Interviewer: The target is the ribonuclease VapC: MNVNKLLDTCILIDFSHGKPAAQAFIDSLELAPCISVLTVTEILAGIRNQREQVLFENLFSLWEVLPVTQTIATQGGKWLNQYLRSHGTDFVDAILAASAKVHHLELVTCNIKHFPMFPQLAAPYSTSL

The starting minibinder is: DIAEIAFLALLFKSLKQAIRMLKKQIKRSKDEKEKKRLKKLIKKLKAKAAKAEKELKKAAKKQ

A model of the two together, with the target as the first chain:
Amino acid sequence: MNVNKLLDTCILIDFSHGKPAAQAFIDSLELAPCISVLTVTEILAGIRNQREQVLFENLFSLWEVLPVTQTIATQGGKWLNQYLRSHGTDFVDAILAASAKVHHLELVTCNIKHFPMFPQLAAPYSTSL
Amino acid sequence: DIAEIAFLALLFKSLKQAIRMLKKQIKRSKDEKEKKRLKKLIKKLKAKAAKAEKELKKAAKKQ
């Protein structure tokens, strides 16, 4: 399987905060990952200093940043309707899942409970580390 | 700090991959104007990669 990865915001936050498991996971990647435009928004909203902002913006300029197309929004809306109450799936989770489906990407997240549409999903590392 | 070292390493790796992908695009392109544009971009990315590597080595010595 030659599937590239779509990283959830939590992975990049853990990485930027120096979590060793996140840094090891990111270092193991053979290909630059994909992210959603919503992930760009979430990361920049949480930026702690200008140096971190510059580093992330440089990375985002080299990675594939996926727009939220109407096709993605439609699939995301259906999953949000289906799973919001039962699994706590919010609109960002639903769009991320839809992006992974539409682009045939492997979703990478530590919040696996929010993605019941992917029953085989496993976190890339323990959240306790 | 340790997070900056990890960021610089990731940036360097990402730049190297971008260069590799652009080289593949040049091999497959039949448009000479596109090839020239891609070669200029590769040159720019190589300079950024060299700068990132230098900063990475400098940061690693401070650790």
């Amino acid at each position: 399987m030659n599937v590239n990865k779509l990283l959830d915001t939590c992975i990049l936050i853990d990485f930027s905060h120096g979590k060793p498991a996140a840094q090891a996971f990111i270092d193991s990647l053979e290909l630059a990952p994909c992210i959603s435009v919503l992930t760009v928004t979430e990361i920049l909203a949480g930026i702690r200093n200008q140096r971190e902002q510059v580093l992330f913006e440089n990375l985002f300029s080299l990675w594939e940043v996926l727009p939220v197309t109407q096709t993605i929004a439609t699939q995301g809306g259906k999953w949000l309707n289906q799973y919001l109450r039962s699994h706590g799936t919010d609109f960002v989770d639903a769009i991320l899942a839809a992006s992974a489906k539409v682009h045939h990407l492997e979703l990478v997240t530590c919040n696996i409970k929010h993605f019941p549409m992917f029953p085989q999903l496993a976190a890339p590392y323990s959240t306790s580390l | 700090d340790i997070a900056e070292i990890a960021f610089l390493a990731l940036l360097f790796k990402s730049l190297k991959q971008a260069i590799r992908m652009l080289k593949k695009q040049i091999k497959r392109s039949k448009d000479e104007k596109e090839k020239k544009r891609l070669k200029k971009l590769i040159k720019k990315l190589k300079a950024k990669a060299a700068k990132a590597e230098k900063e990475l080595k400098k940061a690693a010595k401070k650790q």

Designer: All the structures and outcomes here are computed predictions, and none has been checked by experiment.

Interviewer: The first binder mutant is E4D/K13I/S14T. What do the original residues do?

Designer: E4 forms a salt bridge with target R51, and K13 hydrogen-bonds to the target backbone at D27 and L29. S14 rests against target L62 and hydrogen-bonds to W63. Predicted binding is greatly reduced, and the mutant cannot be placed reliably. Isoleucine cannot make lysine's side-chain hydrogen bonds, but any of the substitutions could be responsible. The starting design remains the reference.

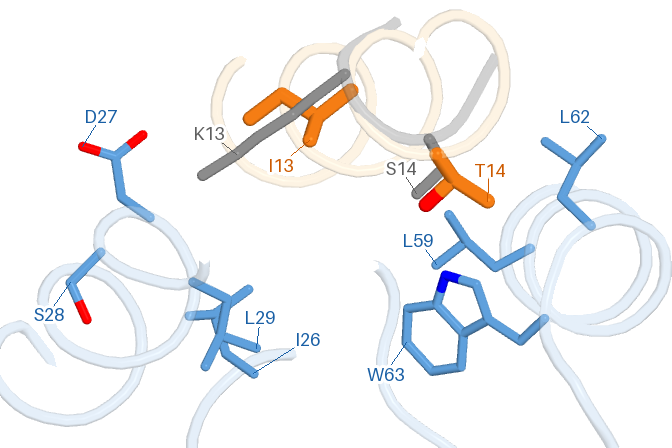
K13I/S14T overlaid on the earlier pose, with old side chains gray, new ones orange, and target residues including D27, L29, L62 and W63 blue. In every panel, a dashed line is a polar contact in that particular model; the text goes by what most predictions agree on, which may be fewer bonds.

Interviewer: What about E4D/L10F?

Designer: E4 pairs with target R51, while L10 sits among target F15, I26, L59 and W63. This mutant is far inferior by the score, with no dependable binding position. Phenylalanine may crowd that hydrophobic patch, or the shorter aspartate may reach R51 poorly.

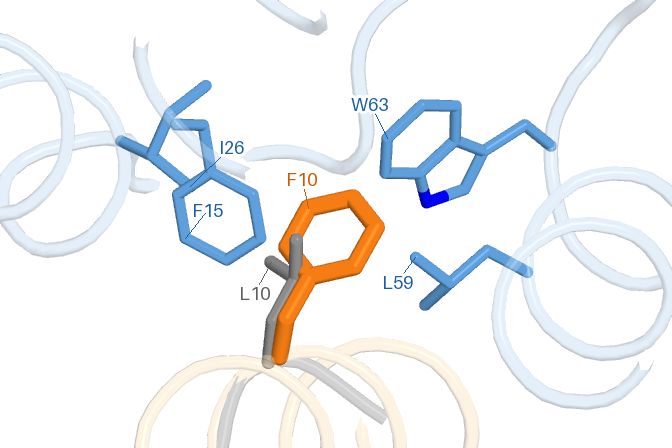
L10F overlaid on the earlier pose, with target F15, I26, L59 and W63.

Interviewer: And A6E/E55R?

Designer: A6 lies against target F15 and Q23, and E55, on the binder's second helix, pairs with target R51. The combination is predicted to be severely damaging, leaving the placement uncertain. Arginine could repel R51, and glutamate could be costly to bury beside F15.

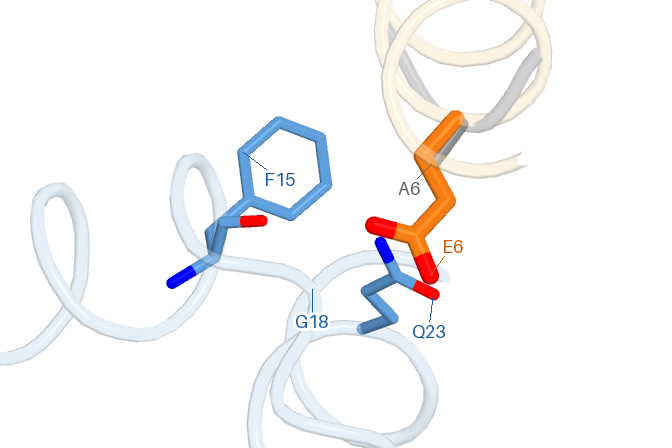
A6E overlaid on the earlier pose, with target F15, G18 and Q23.

Interviewer: How does F7L/E53K fare?

Designer: F7 touches target F15, S16, L55, F56 and L59, whereas E53 has no consistent partner. The pair is expected to enhance affinity and becomes the reference. L7 keeps only target L55 and F56, and K53 stays off the interface. Some nearby packing is lost, but binder L8 now meets target L55, and binder K13 and Q17 gain hydrogen bonds to the target backbone at I26 and E30, respectively. The smaller leucine may let the helix settle differently, though its effect is not isolated.

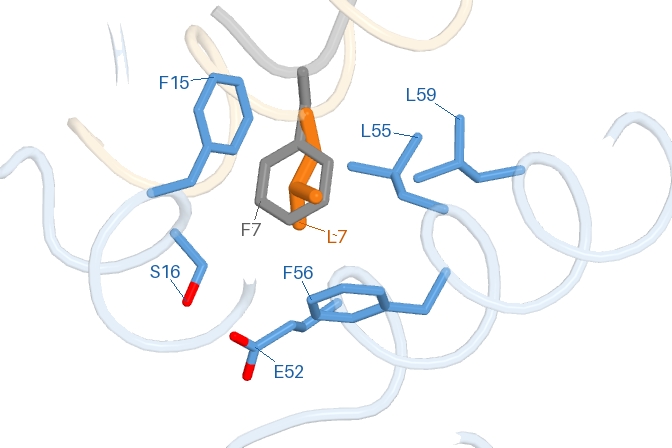
F7L with target F15, S16, L55, F56 and L59.

Interviewer: What happens with K13R/S14A?

Designer: K13 bonds to the target backbone at I26, D27 and L29, and S14 contacts target L62 and W63. Predicted binding is reduced. R13 trades those backbone bonds for a salt bridge with target D27, while A14 loses the hydrogen bond and only grazes target L59, L62 and W63. Either loss could matter.

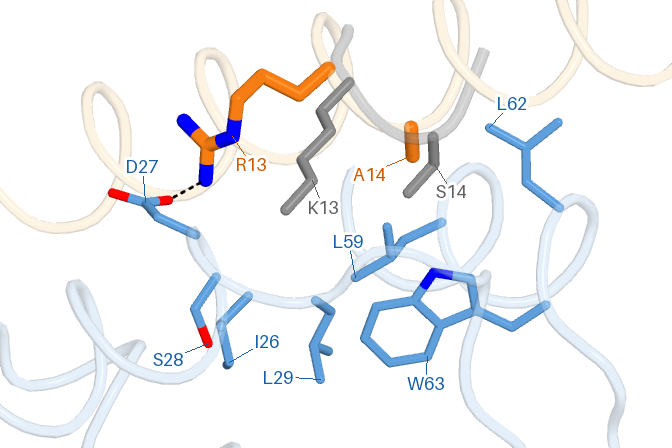
K13R/S14A with target D27, L29, L62 and W63.

Interviewer: And K13R/K24R?

Designer: K13 starts with the same backbone bonds, and K24 has no lasting target contact. The mutant is inferior by the score. R13 again pairs with target D27, binder Q17 gains packing with target L31, and R24 stays unengaged. In this arrangement, the salt bridge seems a poor exchange for lysine's bonds.

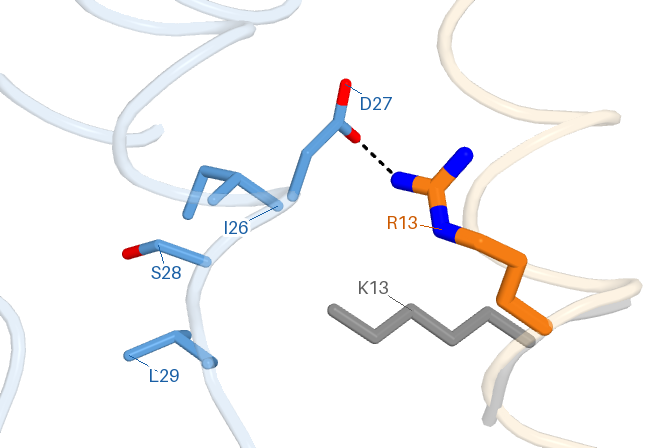
K13R with target I26, D27, S28 and L29.

Interviewer: What does A6N/K48M do?

Designer: A6 touches target F15, and K48 is outside the interface. The pair is predicted to be tolerated, without displacing the reference. N6 keeps the packing and adds hydrogen bonds to target Q23 and the backbone of F15 and S16; M48 finds no partner. The new bonds may merely repay the cost of taking water away from the amide.

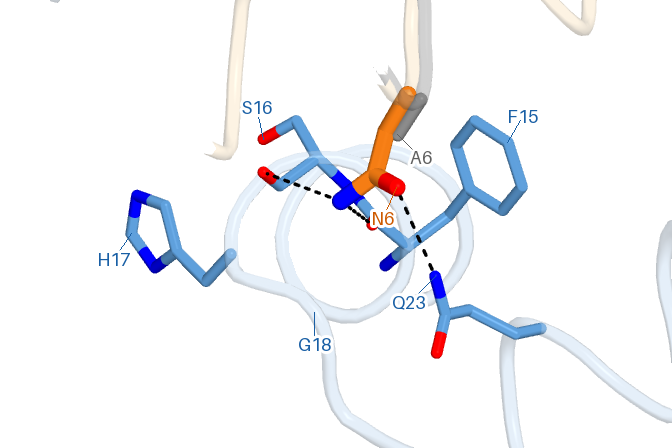
A6N with target F15, S16 and Q23.

Interviewer: How about L10M/E55D?

Designer: L10 occupies the patch of target F15, I26, L59 and W63, and E55 pairs with target R51. These substitutions are expected to reduce affinity. Both new residues keep the same partners, so the contacts do not explain the decline.

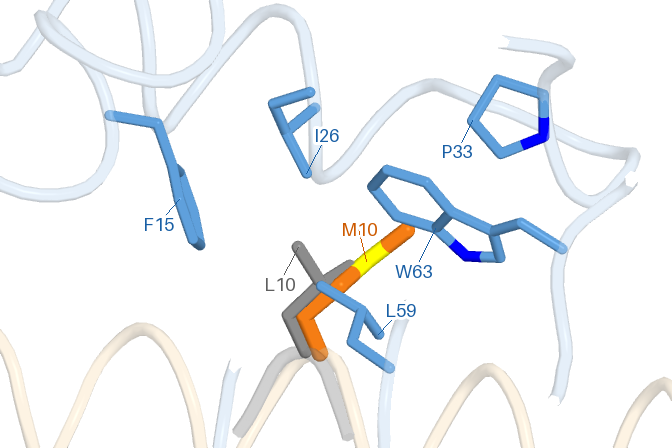
L10M with target F15, I26, L59 and W63.

Interviewer: What comes of combining A6N/K13R?

Designer: A6 rests on target F15, and K13 holds the target backbone around D27. Predicted binding is essentially unchanged, so the reference stays. N6 makes its hydrogen bonds again, R13 pairs with target D27, and binder S14 loses its packing against target L62. Asparagine may be offsetting a cost of arginine.

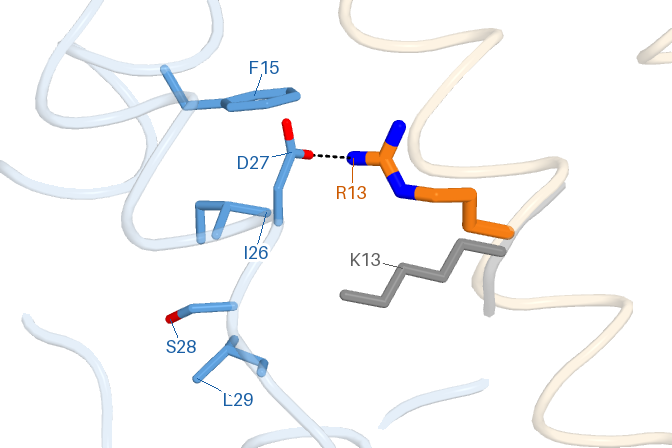
K13R with target F15, I26, D27 and L29.

Interviewer: And K13R/S14A/L15I?

Designer: Alongside K13's backbone bonds and S14's bond to target W63, this involves L15, which lies against target L62. The set is predicted to be damaging. A14 and I15 both touch L62, and R13 pairs with target D27, but the original hydrogen bonds are gone, which plausibly accounts for the loss.

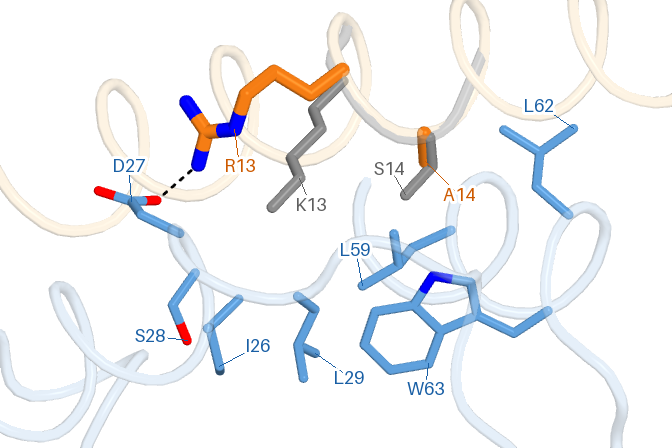
K13R/S14A with target I26, D27, L62 and W63.

Interviewer: What is the result for A6N/L8I?

Designer: A6 contacts target F15, and L8 contacts target L55. The mutant is about level by the score and is not kept. I8 preserves that packing, suggesting either aliphatic side chain can serve. N6 bonds to target Q23 and the F15 backbone, while binder K13 loses its bond to target I26.

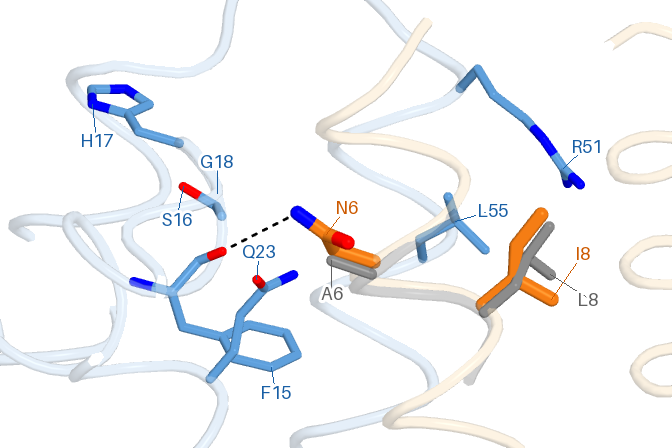
A6N/L8I with target F15, Q23, R51 and L55.

Interviewer: And for A6N/R20N/M21V?

Designer: A6 sits on target F15, while neither R20 nor M21 consistently reaches the target. Predicted binding is improved, and all three substitutions carry forward. N6 bonds to target Q23 and the F15 and S16 backbone, and N20 and V21 remain unengaged. Those same bonds appear in mutants with no gain, so the contacts leave this improvement unexplained.

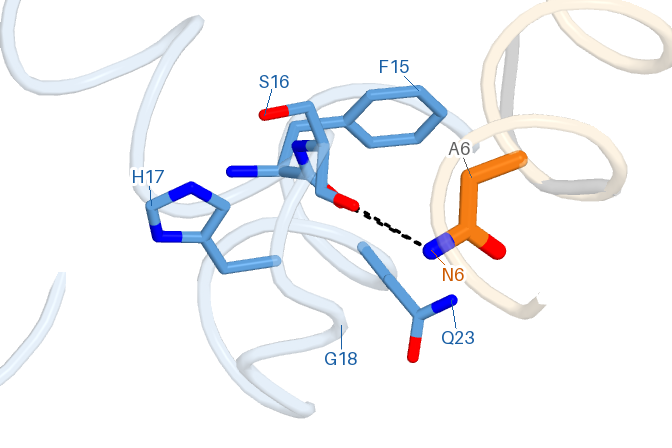
A6N with target F15, S16, H17 and Q23.

Interviewer: How does I2Q/K13R/L15I compare with that reference?

Designer: I2 brushes target S16, K13 bonds to the target backbone at D27 and L29, and L15 meets target L62. The mutant is inferior by the score. Q2 has no stable contact, R13 pairs with target D27, and I15 keeps target L62, although binder S14 loses it. The missing backbone bonds may again contribute.

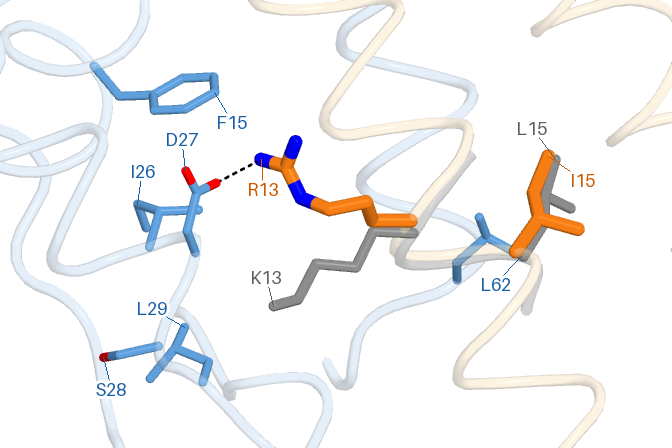
K13R/L15I with target D27, L29 and L62.

Interviewer: What about I2F/A3G/L8F?

Designer: I2 and A3 lightly touch target S16, and L8 leans on target L55. This combination is expected to reduce affinity sharply. F2 and G3 still only skim S16. F8 reaches target R51 as well as L55, but binder L10 loses target I26. Glycine may destabilize the helix, or the bulky rings may disturb its seating.

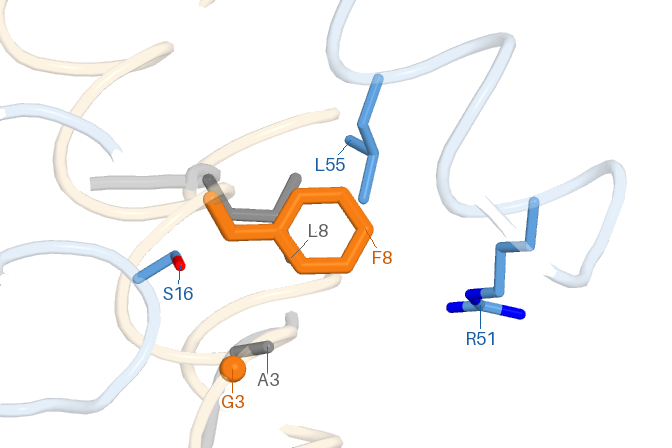
L8F/A3G with target S16, R51 and L55.

Interviewer: And L7F/E55I?

Designer: L7 lies against target L55 and F56, and E55 forms a salt bridge with target R51. Predicted binding is greatly reduced, and no trustworthy arrangement emerges. Isoleucine cannot keep the salt bridge, and restoring phenylalanine may undo the earlier adjustment of the helix.

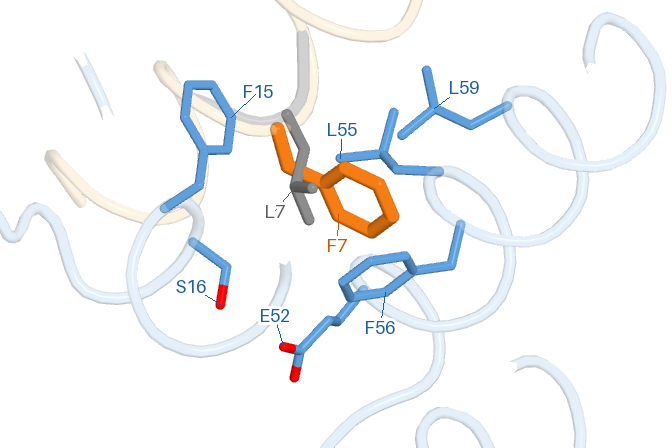
L7F overlaid on the earlier pose, with target F15, L55, F56 and L59.

Interviewer: What happens with L10A/S14A?

Designer: L10 contacts target F15, I26, L59 and W63, while S14 touches target L62 and bonds to W63. The mutant is superior by the score and becomes the reference. Both alanines now rest on target F15. Binder N6 moves from target F15 to H17, binder L7 adds target E52, and binder K13 loses its backbone bond to target D27. Small side chains apparently let the helix reseat over F15. Earlier mutants with S14A retain L10 and are inferior, so alanine's value at 14 may depend on shrinking position 10.

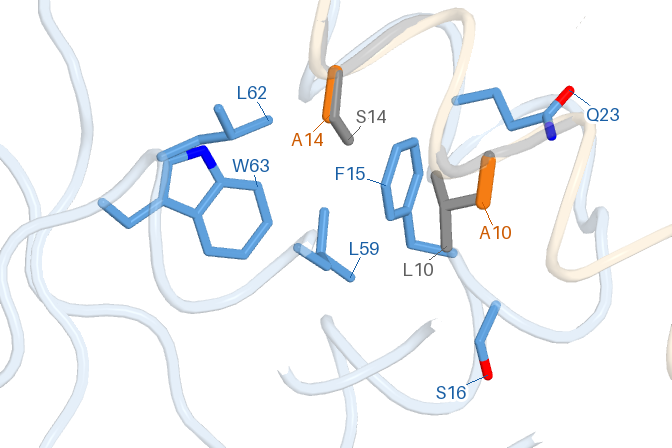
L10A/S14A with the old binder overlaid on the new pose, beside target F15, L59, L62 and W63.

Interviewer: How does L7V/L11A/K13L fare?

Designer: L7 touches target E52, L55 and F56, L11 touches target N58 and L59, and K13 now lies against target Q23. The set is predicted to be highly damaging, with no reliable placement. Shortening both leucines probably removes needed hydrophobic packing, though losing the lysine could also matter.

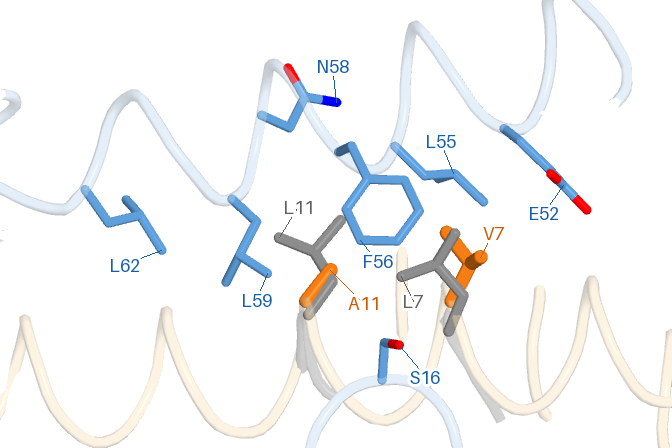
L7V/L11A overlaid on the earlier pose, with target L55, F56, N58 and L59.

Interviewer: And L11K/Q17F?

Designer: L11 covers target N58 and L59, and Q17 hydrogen-bonds to the backbone of target L29. This mutant is far inferior by the score, and its binding position is unresolved. Lysine would put a charge against a hydrophobic surface, and phenylalanine cannot make glutamine's bond; either could be the cause.

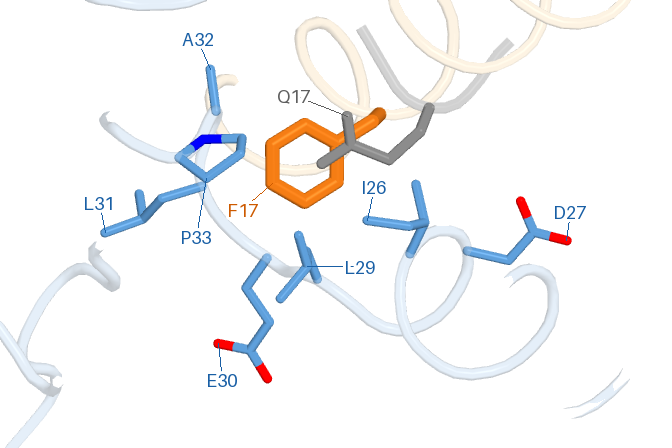
Q17F with target L29, E30, L31 and A32.

Interviewer: What about K13R/N20R?

Designer: K13 rests against target Q23, and N20 has no regular partner. The pair is predicted to be advantageous and is kept. R13 lies along target F15 and Q23 and forms a salt bridge with D27, while the restored R20 bonds to the backbone of target D27. With lysine's bond to that backbone already gone, arginine at 13 may now add contacts at little cost, although the two substitutions cannot be separated.

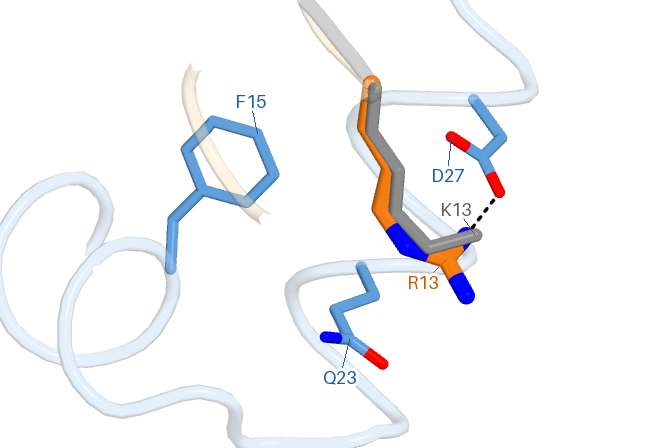
K13R with target F15, Q23 and D27.

Interviewer: Which design is best overall?

Designer: That one, which carries A6N/F7L/L10A/K13R/S14A/M21V/E53K relative to the start. Its predicted binding is greatly improved, and its interface is modelled with confidence: DIAEINLLAALFRALKQAIRVLKKQIKRSKDEKEKKRLKKLIKKLKAKAAKAKKELKKAAKKQ

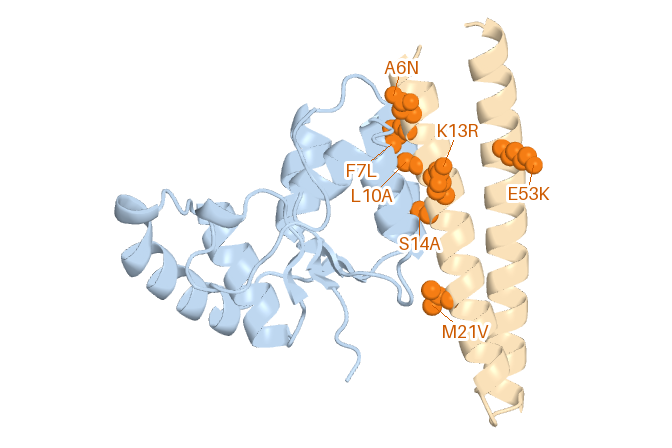
The final complex, with the target pale blue, the binder pale orange, and side chains that differ from the start as orange spheres.

Interviewer: So what does this target want from a binder?

Designer: The predictions favor a helix with medium-sized aliphatic side chains at 7, 8, 11 and 15, covering target L55, F56, L59 and L62, and with alanines together at 10 and 14 over target F15. Binder V21 adds packing against target L31.

Polar residues surround that core. Binder N6 bonds to the target backbone at H17, and Q17 does so at L29 and L31. Arginines at 13 and 20 engage target D27, though R13 features in an improvement only after 10 and 14 become small. Acidic residues meet the target's arginines, with binder D1 at R48 and binder E4 and E55 at R51.

The predictions disfavor mutants that put aromatic rings at 7, 8, 10 or 17, shrink or charge position 11, or shorten or remove the acids facing target R51. Those substitutions all come in combinations, so each warning is an inference. Extra contacts alone are no guarantee of better predicted binding, because a side chain's value appears to depend on how the whole helix sits.